# Designing a minibinder for a TUDOR domain protein

The target was the hypervirulence associated protein TUDOR domain-containing protein.

Target sequence: MSQHLKSGDRVSWNTPQGVTHGKIVRVISTHTTVDGRTVDASTSDPHYEVQSEKSGKHAVHRGDALHRLNN

Starting binder sequence: MSDGELILEASRYVIRKMRKGSMLSADELIKEFAKENGVKVSDKVRKTVKDLLIKHYNELEDKGMAMGNASKETEEFFKAVAKKYGVKEIPENQ

Here is the predicted structure of the unmutated complex.
Amino acid sequence: MSQHLKSGDRVSWNTPQGVTHGKIVRVISTHTTVDGRTVDASTSDPHYEVQSEKSGKHAVHRGDALHRLNN
Amino acid sequence: MSDGELILEASRYVIRKMRKGSMLSADELIKEFAKENGVKVSDKVRKTVKDLLIKHYNELEDKGMAMGNASKETEEFFKAVAKKYGVKEIPENQ
């Protein structure tokens, strides 16, 4: 079974400056708007609002780019 | 391939791989690109690609977007790179 990402999970993703880390603060499974931007999510293509540990900023990620950290 | 074409195509390759969840560094991905295409990528081209991608990533993050979830903005980035480095516009069909 595919891993289920959920709010509160720590995750990593790749950046041009290296792998970085954050925490999922929201799971988005429907077409919606976040901070005035359209997020075209669905149950088959969920998106995740993630807060960066390094910058404190948040961004909406697709699940394919995220890797759950095993604590 | 000209330096401009290398810059554009390596940038496309790195973004594509990171969108698919690759955890390889930008340097490793550029090396992978070079090997797969039978080309050499100079240190100057490699550094230029990394600088452009870092700038693009930071601009997206400031807007609350992840690089893997910003198709329109990323296509605009590729067009800007092509224009800056004198690469002919390539029709998009994806």

Every structure and binding outcome here was predicted by computation, and none was measured.

## The helices facing target Pro16

Applied to the starting design, Leu53Met was predicted to be neutral for binding and was not kept. In helix 3 of the binder, Leu53 lay against target Pro16, and methionine did the same. Both side chains are nonpolar and similar in size, which probably let either cover the proline ring. Elsewhere, binder Arg19 came close to the like charge of target Arg62.

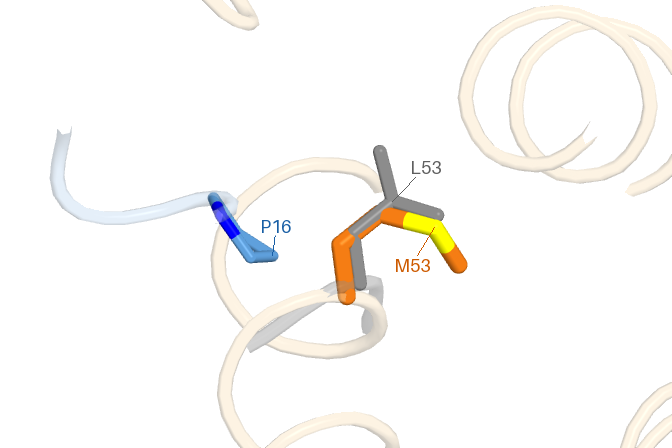
Leu53Met beside target Pro16, with the old side chain in gray, the new one in orange and the target in blue. Only one of the repeated predictions is pictured each time, with dashes for its possible hydrogen bonds; the text goes by what most predictions agree on, which may be fewer bonds.

For the Ala26Ile variant, binding was expected to be weaker than that of the starting design. Ala26, in binder helix 2, only grazed target Pro16, whereas isoleucine packed against it. The added contact did not explain the loss, though a bulky, branched side chain may have fitted poorly there. Alanine was retained.

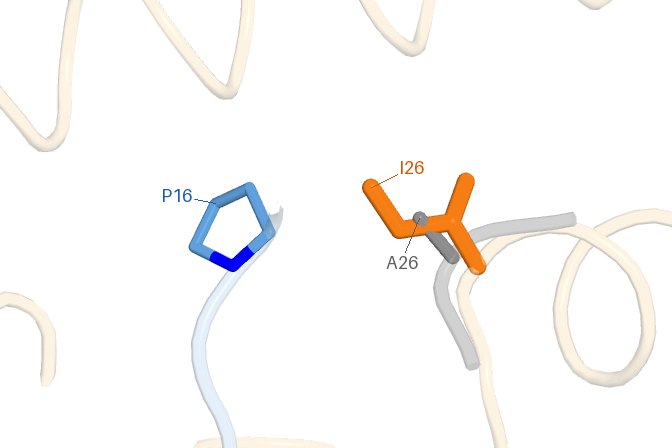
Ala26Ile beside target Pro16.

With Ile54Tyr, predicted binding stayed about level, and the starting design remained in place. Both residues rested on target Pro16 and Gln17 from helix 3. Binder Tyr57 and Asn58 gained contacts with target Gln17, but hydrogen bonds from binder Tyr57, Gly64 and Asn69 to target Trp13, Val60 and His47, respectively, were lost. These changes may have offset one another.

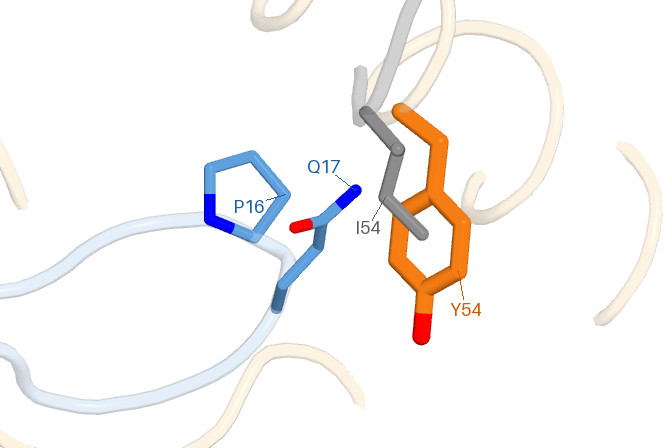
Ile54Tyr beside target Pro16 and Gln17.

## The binder loops and neighboring helices

The paired mutations Ser11Ile and Gly68Asp improved predicted binding, and this variant became the best design so far. Position 11, in helix 1, had no lasting target contact before or after, and loop position 68 still only brushed target Arg62. Binder Arg19 now lay against that arginine despite their like charges, while binder Asn69 lost its contacts with target His47 and Arg62. These shifts offered no clear explanation, and neither mutation could be credited alone.

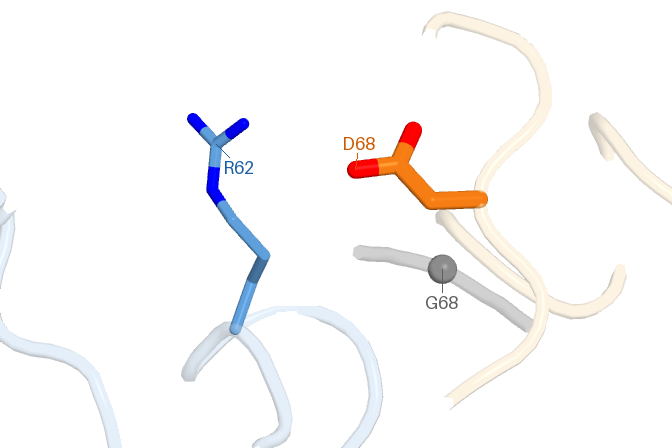
Gly68Asp beside target Arg62.

For Asp62Arg with Met65Ala, binding was expected to fall, and the pair was discarded. Asp62 in binder helix 3 had formed a salt bridge with target Lys57, whereas arginine brought a like charge and hardly met the lysine. Alanine at loop position 65 still touched target Arg37, though it offers less surface than methionine. Either change could have contributed.

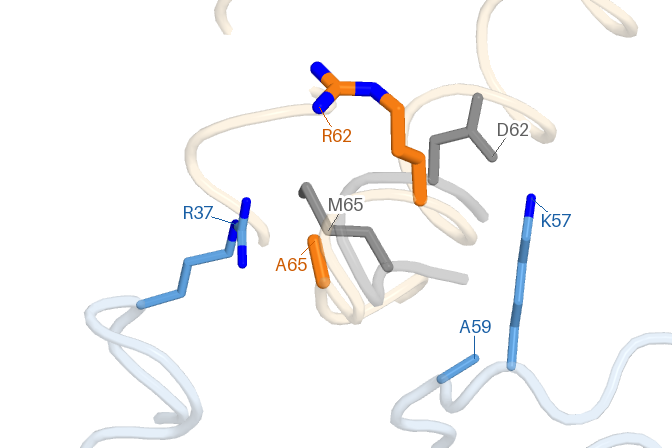
Asp62Arg and Met65Ala with target Arg37, Lys57 and Ala59.

The variant combining Leu24Thr and Leu53Lys was predicted to underperform the best design so far by a wide margin. Binder Leu24, in a loop, had hydrogen bonded through its backbone to target Asn14, and Leu53 had covered target Pro16. The variant could not be placed reliably on the target, so its contacts were unknown. A charge against the nonpolar proline was a plausible cause, but the lysine was not tested alone.

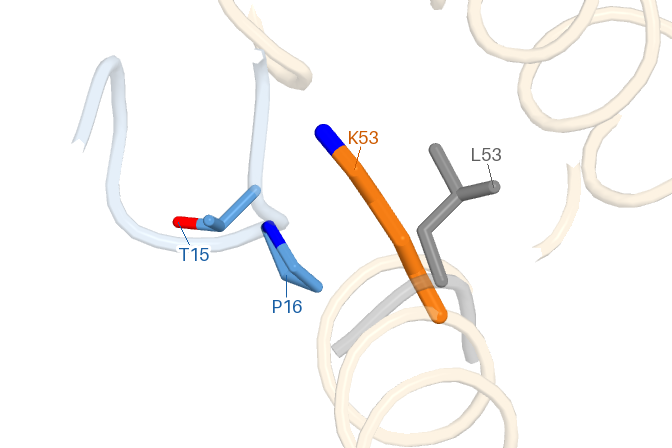
Leu53Lys beside target Thr15 and Pro16.

Applied to the best design so far, Leu24Ala was computed to be neutral and was not adopted. The backbone hydrogen bond to target Asn14 survived the shortening of the side chain. This suggested that the loop used mainly its backbone at this position.

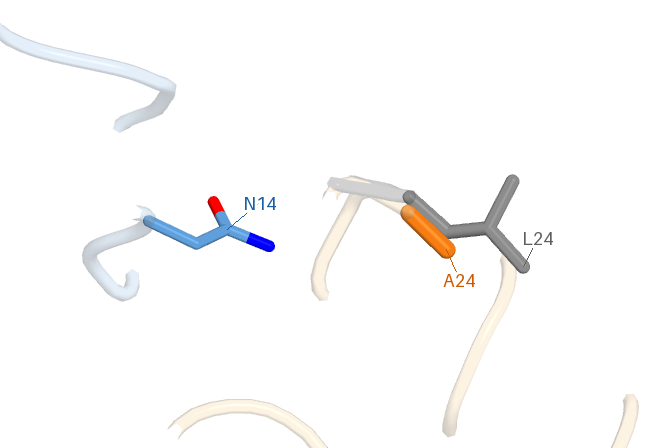
Leu24Ala beside target Asn14.

For the Ala66Trp variant, expected binding was weaker than that of the best design so far. Binder Ala66 sat in a loop against target His61, and tryptophan reached target Trp13 and Ala65 as well. Binder Asp68 gained contacts, while binder Arg19 and Met23 lost their packing against target Arg62 and Asn14, respectively. Accommodating the large ring may have disturbed the fit elsewhere.

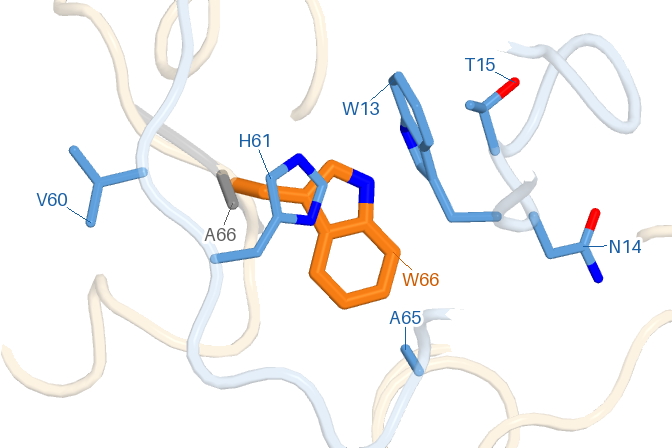
Ala66Trp among target residues including Trp13, His61 and Ala65.

Given Ile54Val, modeled binding stayed level, and isoleucine was retained. Valine is one carbon smaller but likewise branched and nonpolar, and it preserved the packing of helix 3 against target Pro16 and Gln17. The extra carbon apparently contributed little.

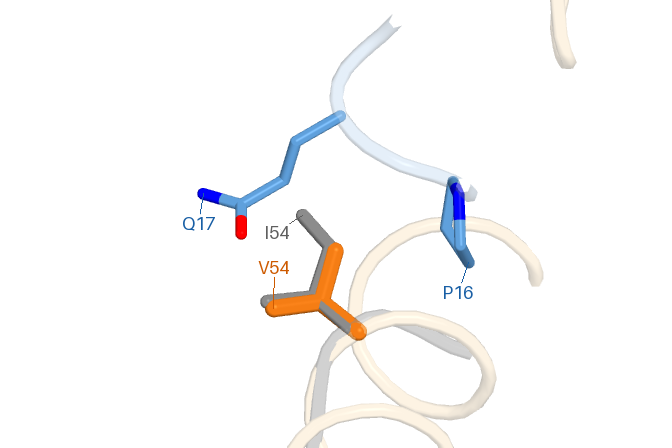
Ile54Val beside target Pro16 and Gln17.

Together, Leu53Tyr and Glu61Ser weakened predicted binding relative to the best design so far. In helix 3, tyrosine touched target Thr15 as well as Pro16, while binder Met18 lost contact with both, as though displaced by the ring. Serine gave up the hydrogen bond to target Ser55 and the packing against target Lys57 that Glu61 had provided. The effects of the two mutations could not be separated.

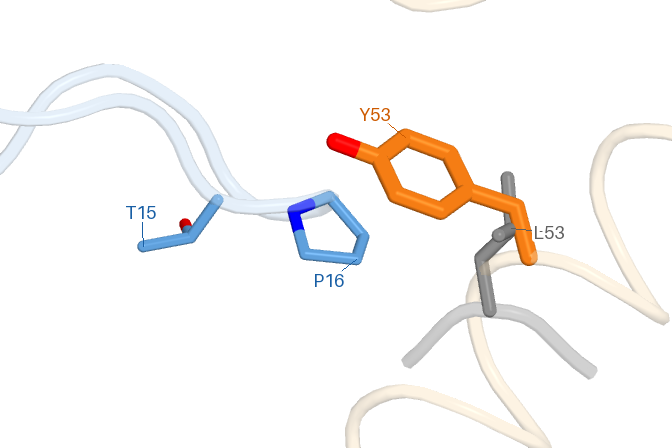
Leu53Tyr beside target Thr15 and Pro16.

For Leu6Lys, binding was expected to hold, and the mutation was not carried forward. Neither residue at this helix 1 position made a persistent contact with the target, which probably explained why the added charge mattered little.

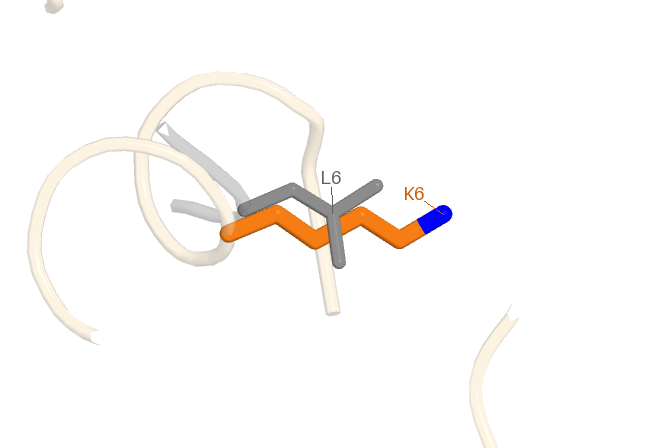
Leu6Lys, with no target residue near enough to be drawn.

The variant carrying Asn58Val and Ala66Leu was predicted to bind less well than the best design so far. Position 58 in helix 3 only skimmed target Gln17 with either side chain. Leucine at loop position 66 touched target Ala59 in addition to His61, and binder Arg19 again parted from target Arg62. The resemblance to Ala66Trp suggested a cost of bulk, although Asn58Val may have contributed.

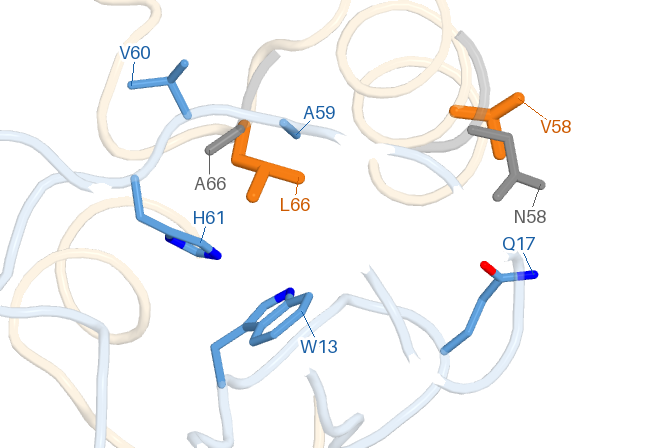
Asn58Val and Ala66Leu with target residues including Gln17, Ala59 and His61.

Introduced into the best design so far, Leu53Glu strongly disfavored binding in the prediction. Leucine had packed against target Pro16, but no dependable bound arrangement emerged with glutamate. Burying a charge beside a proline ring strips away water without supplying a partner. That cost would account for both this result and the earlier one involving lysine.

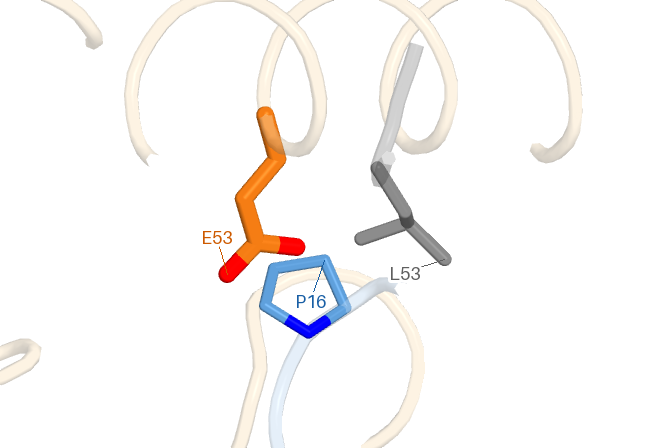
Leu53Glu beside target Pro16.

## The surface around target Lys57 and Val60, and the binder scaffold

With Lys20Arg and Glu61Val, binding was expected to be weaker than that of the best design so far. Lys20 in binder helix 1 had lightly touched target Asp64, whereas arginine held no lasting contact. Valine in helix 3 stayed against target Lys57 but could not keep the glutamate's hydrogen bond to target Ser55. This variant alone did not reveal which mutation was responsible.

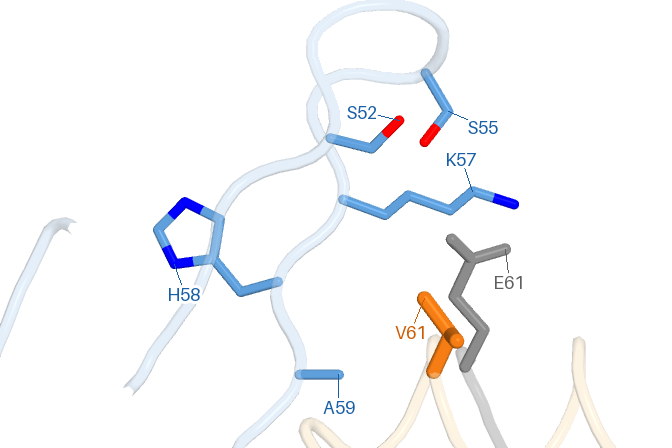
Glu61Val with target residues including Ser52, Ser55 and Lys57.

Given Leu53Ala and Glu61Ala, predicted binding dropped, and neither was kept. Both mutations shortened side chains on helix 3. Ala53 still met target Pro16, while Ala61 lost the bond to target Ser55 and scarcely reached target Lys57. Thinner coverage of the proline was a possible cause, though it was not isolated.

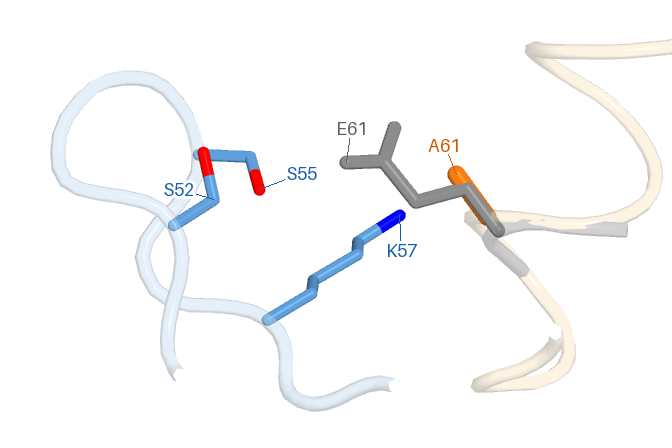
Glu61Ala beside target Ser52, Ser55 and Lys57.

The Ala66Ile mutation weakened predicted binding relative to the best design so far. Isoleucine lay against target Arg37 and Val60 instead of His61, which binder Met67 now touched, and binder Tyr57 lost its hydrogen bond to target Trp13. The loop appeared to have shifted to house a larger side chain, consistent with the tryptophan and leucine variants.

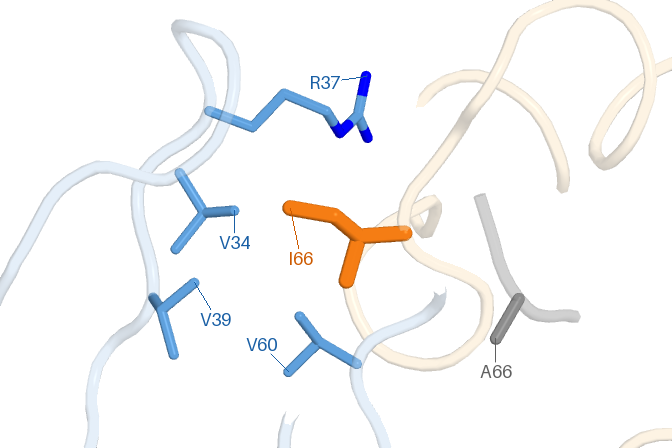
Ala66Ile with target Val34, Arg37, Val39 and Val60, with the old binder overlaid on the new pose.

For Leu24Ser with Ala66Ser, binding was expected to hold, and the pair was not adopted. Binder Ser24 kept the backbone bond to target Asn14. Binder Ser66 remained against target His61 and added a hydrogen bond to the backbone of target Val60. Serine was probably small enough for this site, although the new bond came with no net gain.

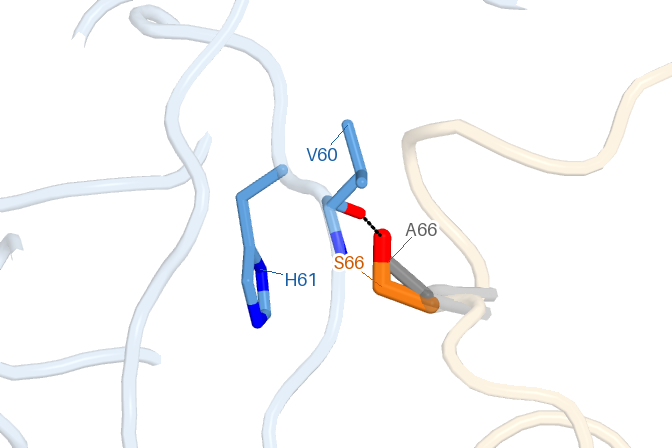
Ala66Ser beside target Val60 and His61.

The variant with Glu61Val alone was predicted to outperform the best design so far, and replaced it. Valine lost the hydrogen bond to target Ser55 and only grazed target Lys57. Meanwhile, binder Asp68 gained packing and a hydrogen bond with target His61, and binder Tyr57 traded its bond to target Trp13 for contact with target Gln17. The benefit may therefore have been indirect. In hindsight, Lys20Arg was the likely liability in the earlier pair.

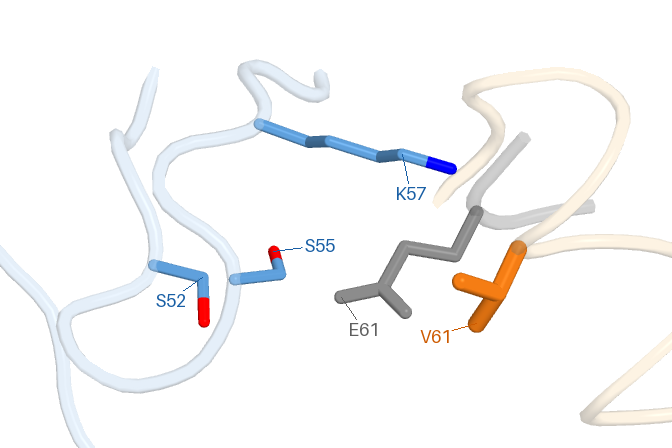
Glu61Val beside target Ser52, Ser55 and Lys57.

Applied to this new best design, Phe78Tyr and Glu89Tyr together were predicted to favor binding, and both were kept. Neither position 78 in helix 4 nor loop position 89 had a steady contact with the target before or after. The contacts thus left the gain unexplained, and neither mutation was tested separately.

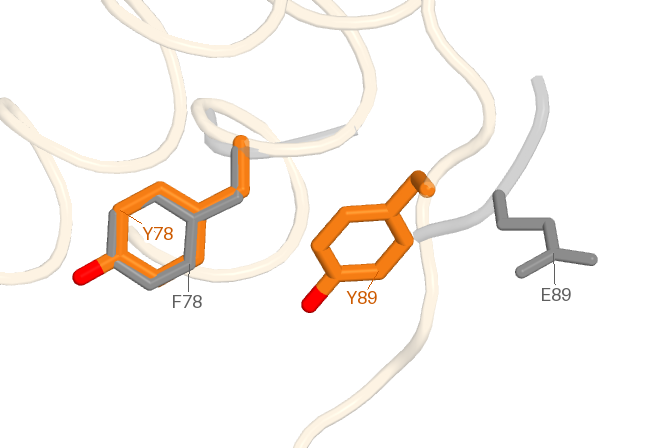
Phe78Tyr and Glu89Tyr, with no target residue near enough to be drawn.

## The interface as a whole

The best design overall carried Ser11Ile, Glu61Val, Gly68Asp, Phe78Tyr and Glu89Tyr. It was predicted to bind far better than the starting design, and its interface was modeled with confidence.

Final binder sequence: MSDGELILEAIRYVIRKMRKGSMLSADELIKEFAKENGVKVSDKVRKTVKDLLIKHYNELVDKGMAMDNASKETEEFYKAVAKKYGVKYIPENQ

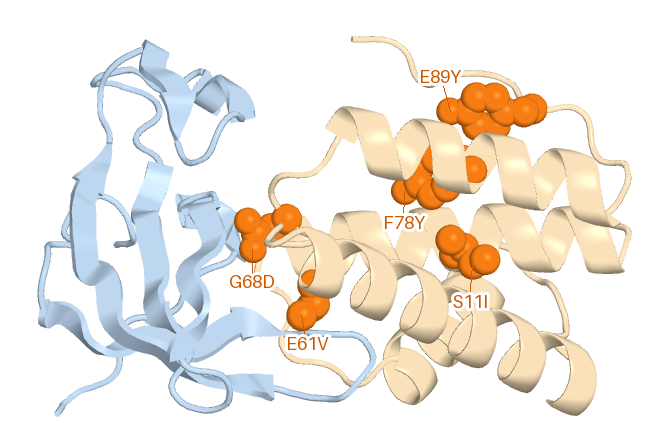
The final complex, with the target in pale blue, the binder in pale orange and side chains that differ from the start as orange spheres.

The predictions favored a largely nonpolar cradle around target Pro16, formed by binder Met18, Leu53, Ile54, Tyr57 and Met67. Position 53 was best served by a medium-sized nonpolar side chain, leucine or methionine, whereas position 54 accepted isoleucine, valine or tyrosine. Nearby, binder Met23 covered target Trp13, Val19 and His67, and the backbones of binder residues 22 and 24 bonded to target Asn14, with leucine, alanine or serine tolerated at 24.

Beside target His61, the predictions favored a small residue at binder position 66, alanine or serine. Polar contacts surrounded it in the final model: binder Asp68 bonded to target His61 and the Arg62 backbone, binder Asn69 bonded to target His47 and the Val60 backbone, and binder Glu73 formed a salt bridge with target Arg37. Valine was preferred to glutamate at binder position 61, and the pairs Ile11 with Asp68 and Tyr78 with Tyr89 were favored for reasons that remained unclear.

The predictions argued most strongly against a charge at binder position 53. They also disfavored bulk at 66, isoleucine at 26, probably arginine at 20, and the combination of Asp62Arg with Met65Ala. Larger side chains that reached more of this target often lowered predicted binding, so added contact alone was a poor reason to choose one.